The target is a bacterial N-acetyltransferase.

Target sequence: MSPLNLRPTIPEDVPGILKLISEVYAEYDCVLDAEGEEPHLLEPGPYFRSHGGEFWVVEEDGNIRATVAVMLNEDSGELKTLYVHTSLRRQGWGRRLTNLAIDYARAAGKRKMILWSDTRFRDAHRLYRNMGFREMGIRDLKDSNNTVEYGFEMSLV

Starting minibinder sequence: DMTPIEKAELSIKLFLAEIAIDLKEIKENPDDEEKVKDNAELIEHLLESIENNIERIIEEEKKARQ

A model of the two together, with the target as the first chain:
Amino acid sequence: MSPLNLRPTIPEDVPGILKLISEVYAEYDCVLDAEGEEPHLLEPGPYFRSHGGEFWVVEEDGNIRATVAVMLNEDSGELKTLYVHTSLRRQGWGRRLTNLAIDYARAAGKRKMILWSDTRFRDAHRLYRNMGFREMGIRDLKDSNNTVEYGFEMSLV
Amino acid sequence: DMTPIEKAELSIKLFLAEIAIDLKEIKENPDDEEKVKDNAELIEHLLESIENNIERIIEEEKKARQ
Repeated sequence: MSPLNLRPTIPEDVPGILKLISEVYAEYDCVLDAEGEEPHLLEPGPYFRSHGGEFWVVEEDGNIRATVAVMLNEDSGELKTLYVHTSLRRQGWGRRLTNLAIDYARAAGKRKMILWSDTRFRDAHRLYRNMGFREMGIRDLKDSNNTVEYGFEMSLV
Repeated sequence: DMTPIEKAELSIKLFLAEIAIDLKEIKENPDDEEKVKDNAELIEHLLESIENNIERIIEEEKKARQ
């Protein structure tokens, strides 16, 4: 088994990032439209760093196997873009990557963590609730995939 | 665009559907002690979320009358 490399993203990762997200979307009969609906994914490192955050990948032999990002708001960190390839599932990577984003936000002095998660991603919701996140809202994205999202939040103090 | 009450109502509806799934998994796997425990804890969290959304509706009704 090739070693896994958790690191900040580089521009060369973008095709692999889009491939991973497209594969996860396909599990739910959804299609990723990066240029039309997720343009920040075309330059994820610069986008998240411009918001005080970071975008990480887990890379295996040139393949992107997982992602997570965080951005910073005035009082909160916001977890974004948590995706795990099927080959890494049920090995604790979801929790490890979520904790990475939490640790980043806490180190930046943020008092809470928030996230928005597609209502279809039941395994992710189970993870967040088990980590201490509480539901705080719901929103309709009115996008091409008819996405509705739960909002979750957790105190970092 | 949904009002705060409509958002809370949608959340309650979806969380009730999730509870139904978690209960079905318990009933189909009664001897899997880890799954039964995990699903029961998740149901408790979903019930708290439902209760919070009911409180949110009550609070919004009070604001509308003030």

Every structure and binding outcome described here is predicted by computation, and none has been measured.

## Step 1: Lys7Val/Leu14Ile

With Lys7Val/Leu14Ile in the binder, predicted binding is much weaker. In the starting design, Lys7 rests against target Ile138 and Leu14 against target Tyr150, but the variant cannot be placed reliably. Valine and isoleucine branch close to the backbone, so they may fit these sites on the first helix less well. The starting design remains the parent sequence, on which the next substitutions are made.

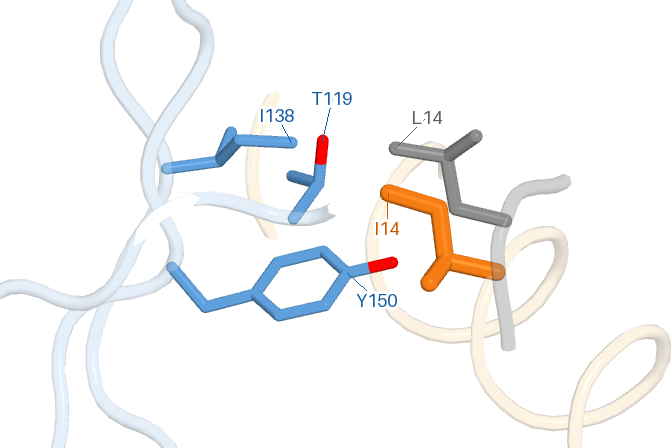
Leu14Ile near target Thr119, Ile138 and Tyr150, with the old side chain in gray, the new one in orange and target residues in blue. Dashes in these pictures mark polar contacts in a single prediction; the text goes by what most predictions agree on, which may be fewer bonds.

## Step 2: Lys7Leu/Phe15Trp/Leu46Phe

Lys7Leu/Phe15Trp/Leu46Phe is strongly disfavored by the calculation. In the parent sequence, Lys7 meets target Ile138, Phe15 lies against target Glu135 and Tyr150, and Leu46, on the second helix, touches target Arg129. The larger rings may crowd the interface, although the variant yields no dependable model in which to check this.

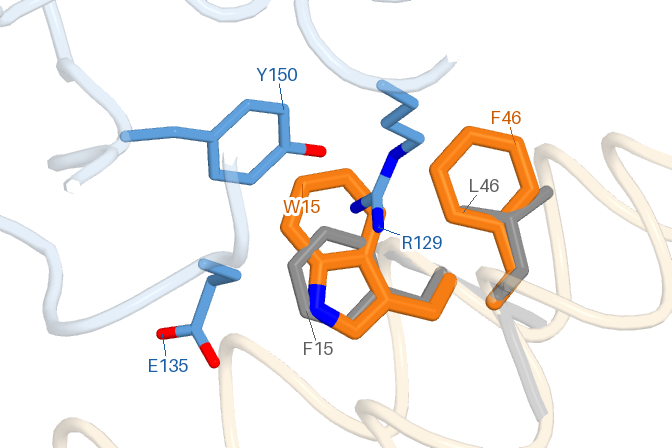
Phe15Trp and Leu46Phe laid onto the parent's pose, with target Arg129, Glu135 and Tyr150.

## Step 3: Leu42Asp/Ala64Gln

Leu42Asp/Ala64Gln is predicted to stabilize the complex greatly. Leu42, on the second helix, lies against target Arg126 and Arg129, and aspartate forms salt bridges with both. Binder Glu18 also gains a salt bridge to target Arg129 while losing its packing against target Tyr150, and binder Ser49 loses its hydrogen bond to that arginine.

Position 64 has no lasting target contact before or after, so the likely cause is the negative charge now set beside the arginines. Both substitutions enter the parent sequence.

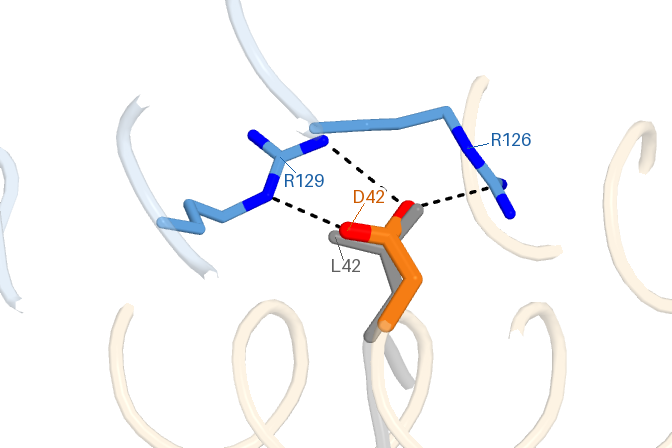
Leu42Asp with target Arg126 and Arg129.

## Step 4: Asp38Gln/Glu48Gln

Asp38Gln/Glu48Gln leaves predicted binding about the same. On the second helix, Asp38 grazes target Arg126 and Glu48 forms a salt bridge with target Arg134, whereas neither glutamine holds a steady contact. That bridge appears dispensable, as exposed ion pairs often are because water competes for their charges. The parent sequence is kept.

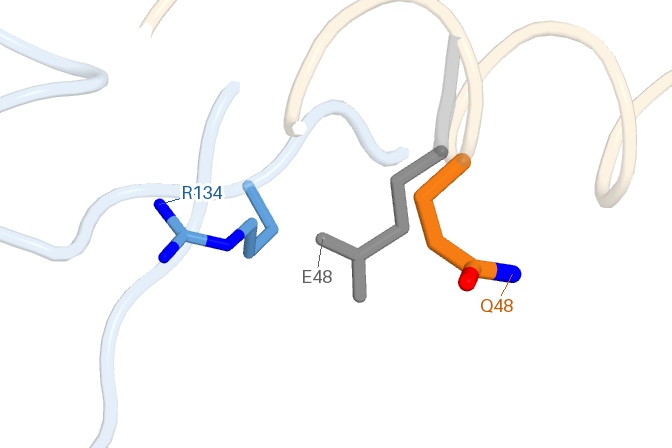
Glu48Gln with target Arg134.

## Step 5: Leu10Tyr/Asn53Lys

Leu10Tyr/Asn53Lys makes predicted binding much weaker. Tyrosine preserves the contact of Leu10 with target Ile138, but lysine loses the hydrogen bond from Asn53 to target Glu135 and finds no steady partner. The salt bridges from binder Arg56 to target Glu135 and from binder Asp42 to target Arg126 also disappear. Disruption around Glu135 is a plausible cause, and it shows that a positive charge placed near an acid need not pair with it.

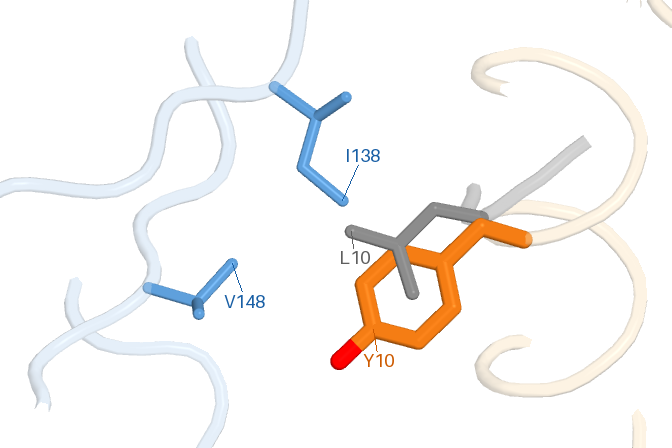
Leu10Tyr with target Ile138 and Val148.

## Step 6: His45Arg/Arg56Asn

His45Arg/Arg56Asn is disfavored by the calculation. Binder position 45 lies against target Arg129 with either side chain. Further along the second helix, the short, neutral Asn56 cannot reproduce the salt bridge from Arg56 to target Glu135, which seems the likelier source of the loss.

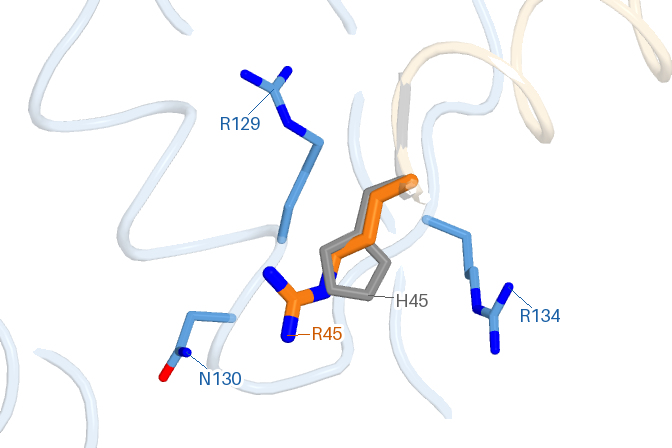
His45Arg with target Arg129, Asn130 and Arg134.

## Step 7: Ile21Leu/Arg56Leu

Ile21Leu/Arg56Leu is predicted to destabilize the complex. Leu21 touches target Arg122 as isoleucine does, but Leu56 gives up the salt bridge to target Glu135. Binder Asn53 also loses its hydrogen bond to that glutamate, and a new one from binder Ser49 apparently does not compensate. Suspicion again falls on the removal of Arg56, though it is not tested alone.

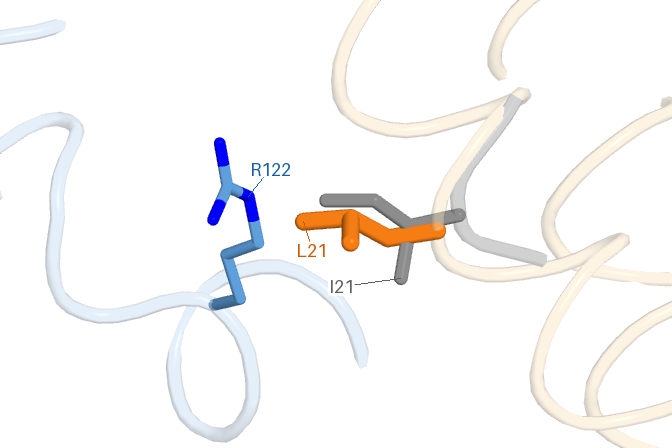
Ile21Leu with target Arg122.

## Step 8: Lys7Glu/Glu18Leu

For Lys7Glu/Glu18Leu, predicted binding is far weaker. Glu18, on the parent's first helix, forms a salt bridge with target Arg129 and a hydrogen bond with target Tyr150, and a leucine side chain can make neither. Lys7Glu also reverses a charge beside target Ile138. The variant has no trustworthy bound arrangement, and either change could be responsible.

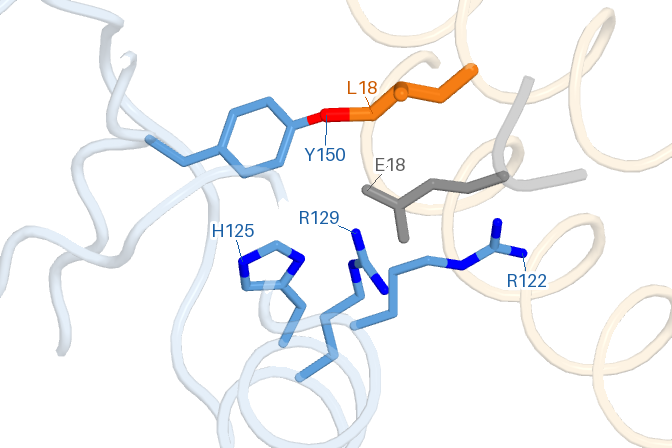
Glu18Leu with target Arg122, His125, Arg129 and Tyr150.

## Step 9: Ser49Ala/Arg65Lys

Ser49Ala/Arg65Lys is neither favored nor disfavored by the calculation. Ser49 sits against target Glu135, which alanine only brushes, and binder position 65 has no lasting contact in either form. The serine hydroxyl seems to contribute little here, and the parent sequence stays as it is.

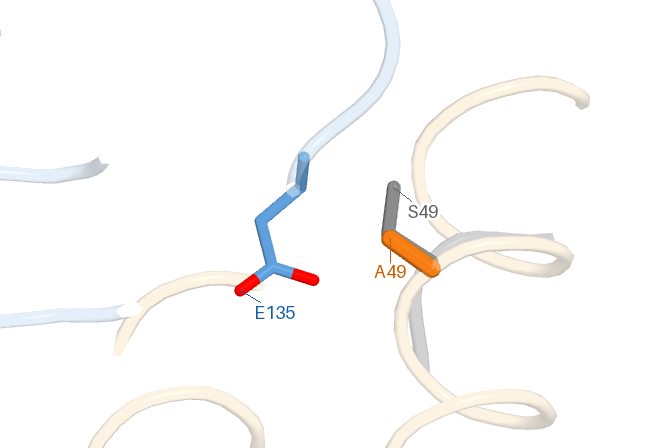
Ser49Ala with target Glu135.

## Step 10: Leu10Met/Asp38Glu/Arg56Glu

Leu10Met/Asp38Glu/Arg56Glu is predicted to destabilize the complex severely. Met10 still meets target Ile138, and Glu38 loses only a glancing contact with target Arg126. At binder position 56, however, the salt-bridge partner of target Glu135 becomes an acid itself. Charge reversal may explain why the loss exceeds those in steps 6 and 7, although the accompanying substitutions differ too.

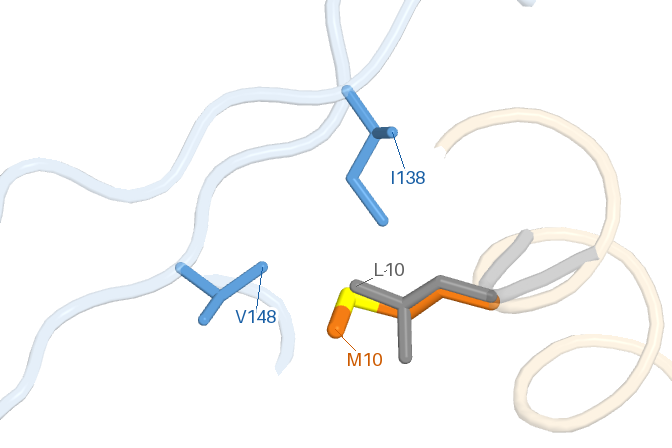
Leu10Met with target Ile138 and Val148.

## Step 11: Asp42Tyr/Leu46Gln

With Asp42Tyr/Leu46Gln, predicted binding is essentially unchanged. Tyr42 trades the aspartate's salt bridges for packing against target His125, Arg126 and Arg129, while Gln46 keeps only a trace of leucine's contact with target Arg129. Aromatic rings can associate well with arginine, so tyrosine may be another way to satisfy this patch. Neither substitution is carried forward.

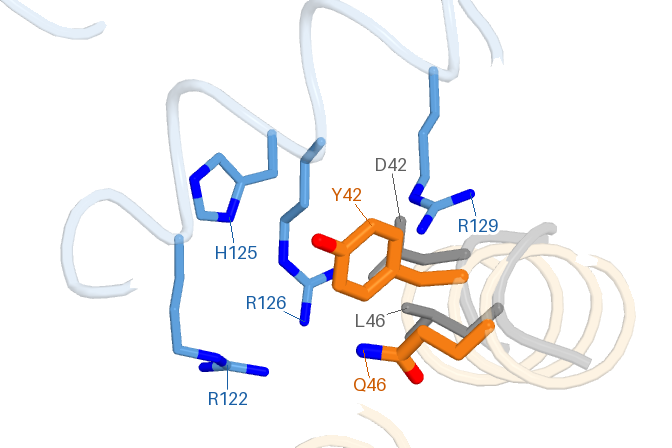
Asp42Tyr and Leu46Gln with target Arg122, His125, Arg126 and Arg129.

## Step 12: Leu14Lys/Phe15Leu

Leu14Lys/Phe15Leu is heavily disfavored by the calculation. In the parent sequence, Leu14 covers target Thr119 and Tyr150, and Phe15 covers target Glu135 and Tyr150. The variant finds no convincing position on the target. Adding a charge and removing a ring probably spoils this hydrophobic contact, though the effects cannot be separated.

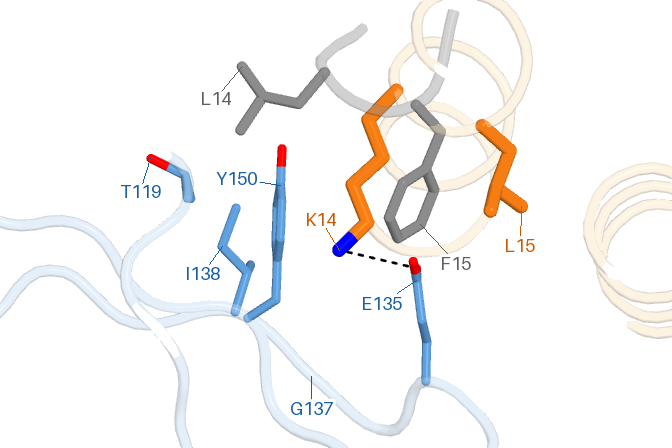
Leu14Lys and Phe15Leu with target Thr119, Glu135, Ile138 and Tyr150.

## Step 13: Ala17Gly/Ser49Glu

Ala17Gly/Ser49Glu makes predicted binding stronger. Where Ser49 simply touches target Glu135, the longer Glu49 lies along target Arg134 and Glu135 and hydrogen bonds to the latter's backbone. Binder Arg56 also bonds to that backbone and reaches target Met136, and binder Ser11 gains a hydrogen bond to target Glu135.

These contacts with a target strand seem to outweigh the cost of bringing the glutamates close together. Binder position 17 has no steady contact, so any role of the glycine is unexplained. Both substitutions join the parent sequence.

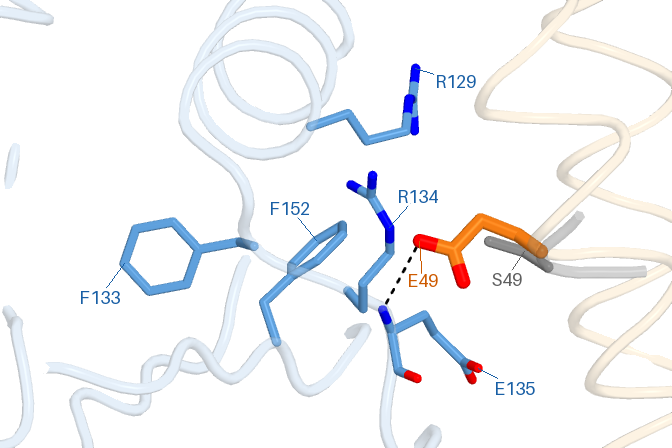
Ser49Glu with target Arg129, Phe133, Arg134 and Glu135.

## Step 14: Leu46Asp/Arg56Met

With Leu46Asp/Arg56Met, predicted binding is much weaker. Asp46 loses leucine's contact with target Arg129, Met56 loses the arginine's hold on target Glu135 and Met136, and the binder shifts on the target. Both losses may matter. The exchange of leucine for aspartate that creates salt bridges at position 42 creates none at 46, suggesting that geometry counts as much as charge.

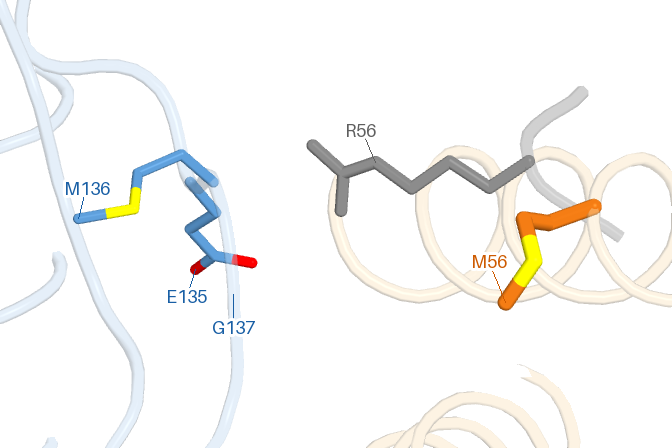
Arg56Met with target Glu135, Met136 and Gly137.

## Step 15: Lys7Arg/Ile21Val

Lys7Arg/Ile21Val is disfavored by the calculation. Arg7 retains the contact with target Ile138, Val21 retains the one with target Arg122, and binder Glu25 even gains a salt bridge to target Arg126. The contacts do not explain this result.

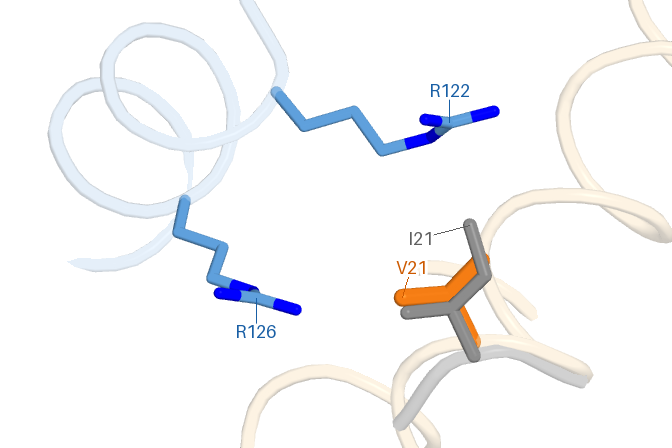
Ile21Val with target Arg122 and Arg126.

## Step 16: Ser11Ile/Ile21Glu/Asp31Leu

Ser11Ile/Ile21Glu/Asp31Leu is predicted to stabilize the complex. On the first helix, Ile11 exchanges serine's hydrogen bond to target Glu135 for packing across target Glu135, Gly137 and Ile138. Glu21 stays against target Arg122, now with a complementary charge, and binder loop position 31 has no steady contact in either form.

The salt bridges from binder Asp42 to target Arg126 and from binder Glu48 to target Arg134 are lost. Broader nonpolar contact at 11 and the added acid at 21 may more than compensate, but neither is isolated. All three substitutions pass into the parent sequence.

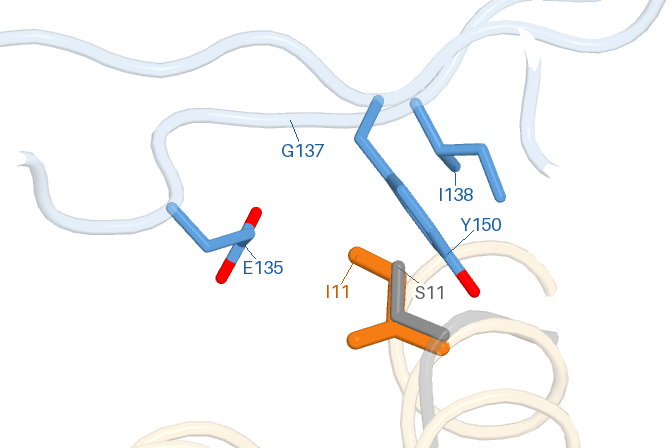
Ser11Ile with target Glu135, Gly137, Ile138 and Tyr150.

## Step 17: Lys7Arg/Ile11Phe/Asp38Glu

Lys7Arg/Ile11Phe/Asp38Glu gives far weaker predicted binding. Arg7 leaves target Ile138 and only skims target Met136 and Gly137. Phe11 stays on that strand but also loses Ile138, while Glu38 swaps a backbone hydrogen bond with target Asn130 for a salt bridge with target Arg90. Binder Leu10, Leu14 and Phe15 lose their contacts with target Ile138, Thr119 and Tyr150, respectively, so the bulky ring may be prying the first helix away. The parent sequence is retained.

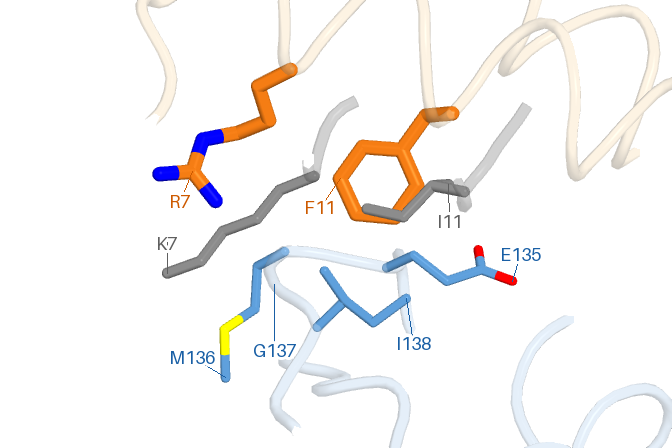
Ile11Phe and Lys7Arg with target Glu135, Met136, Gly137 and Ile138.

## The resulting design

The best design is the parent sequence from step 16, which carries Ser11Ile/Ala17Gly/Ile21Glu/Asp31Leu/Leu42Asp/Ser49Glu/Ala64Gln. Its predicted binding is much stronger than that of the starting design, and its interface is modelled with confidence.

Final sequence: DMTPIEKAELIIKLFLGEIAEDLKEIKENPLDEEKVKDNAEDIEHLLEEIENNIERIIEEEKKQRQ

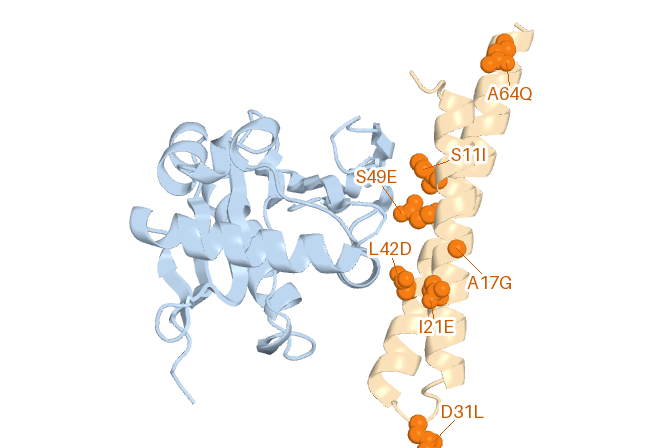
The whole final complex, with the target in pale blue, the binder in pale orange and the side chains that differ from the start as orange spheres.

## What this target wants from a binder

The predictions favor acidic side chains facing the target's arginine-rich helix. Binder Glu18 and Asp42 pair with target Arg129, binder Asp22 and Glu25 pair with target Arg126, and binder Glu21 lies against target Arg122. Glu18 also hydrogen bonds to target His125 and Tyr150. At binder position 42, aspartate appears preferable to leucine, and tyrosine does about as well when accompanied by Gln46.

Over target Ile138 and Tyr150, they favor closely fitting nonpolar side chains: binder Leu10, Ile11, Leu14 and Phe15, flanked by Lys7. Around target Glu135 they favor polar partners as well, with binder Glu49 reaching the backbone, Asn53 making a hydrogen bond and Arg56 supplying a salt bridge.

Because the substitutions come in groups, the cautions are inferences. Every variant that replaces binder Lys7, Leu14, Phe15 or Arg56 is disfavored, as are those containing Glu18Leu, Leu46Asp or Asn53Lys. The predictions also argue against larger aromatic side chains at binder positions 10, 11 and 15, and for preserving the packing already there.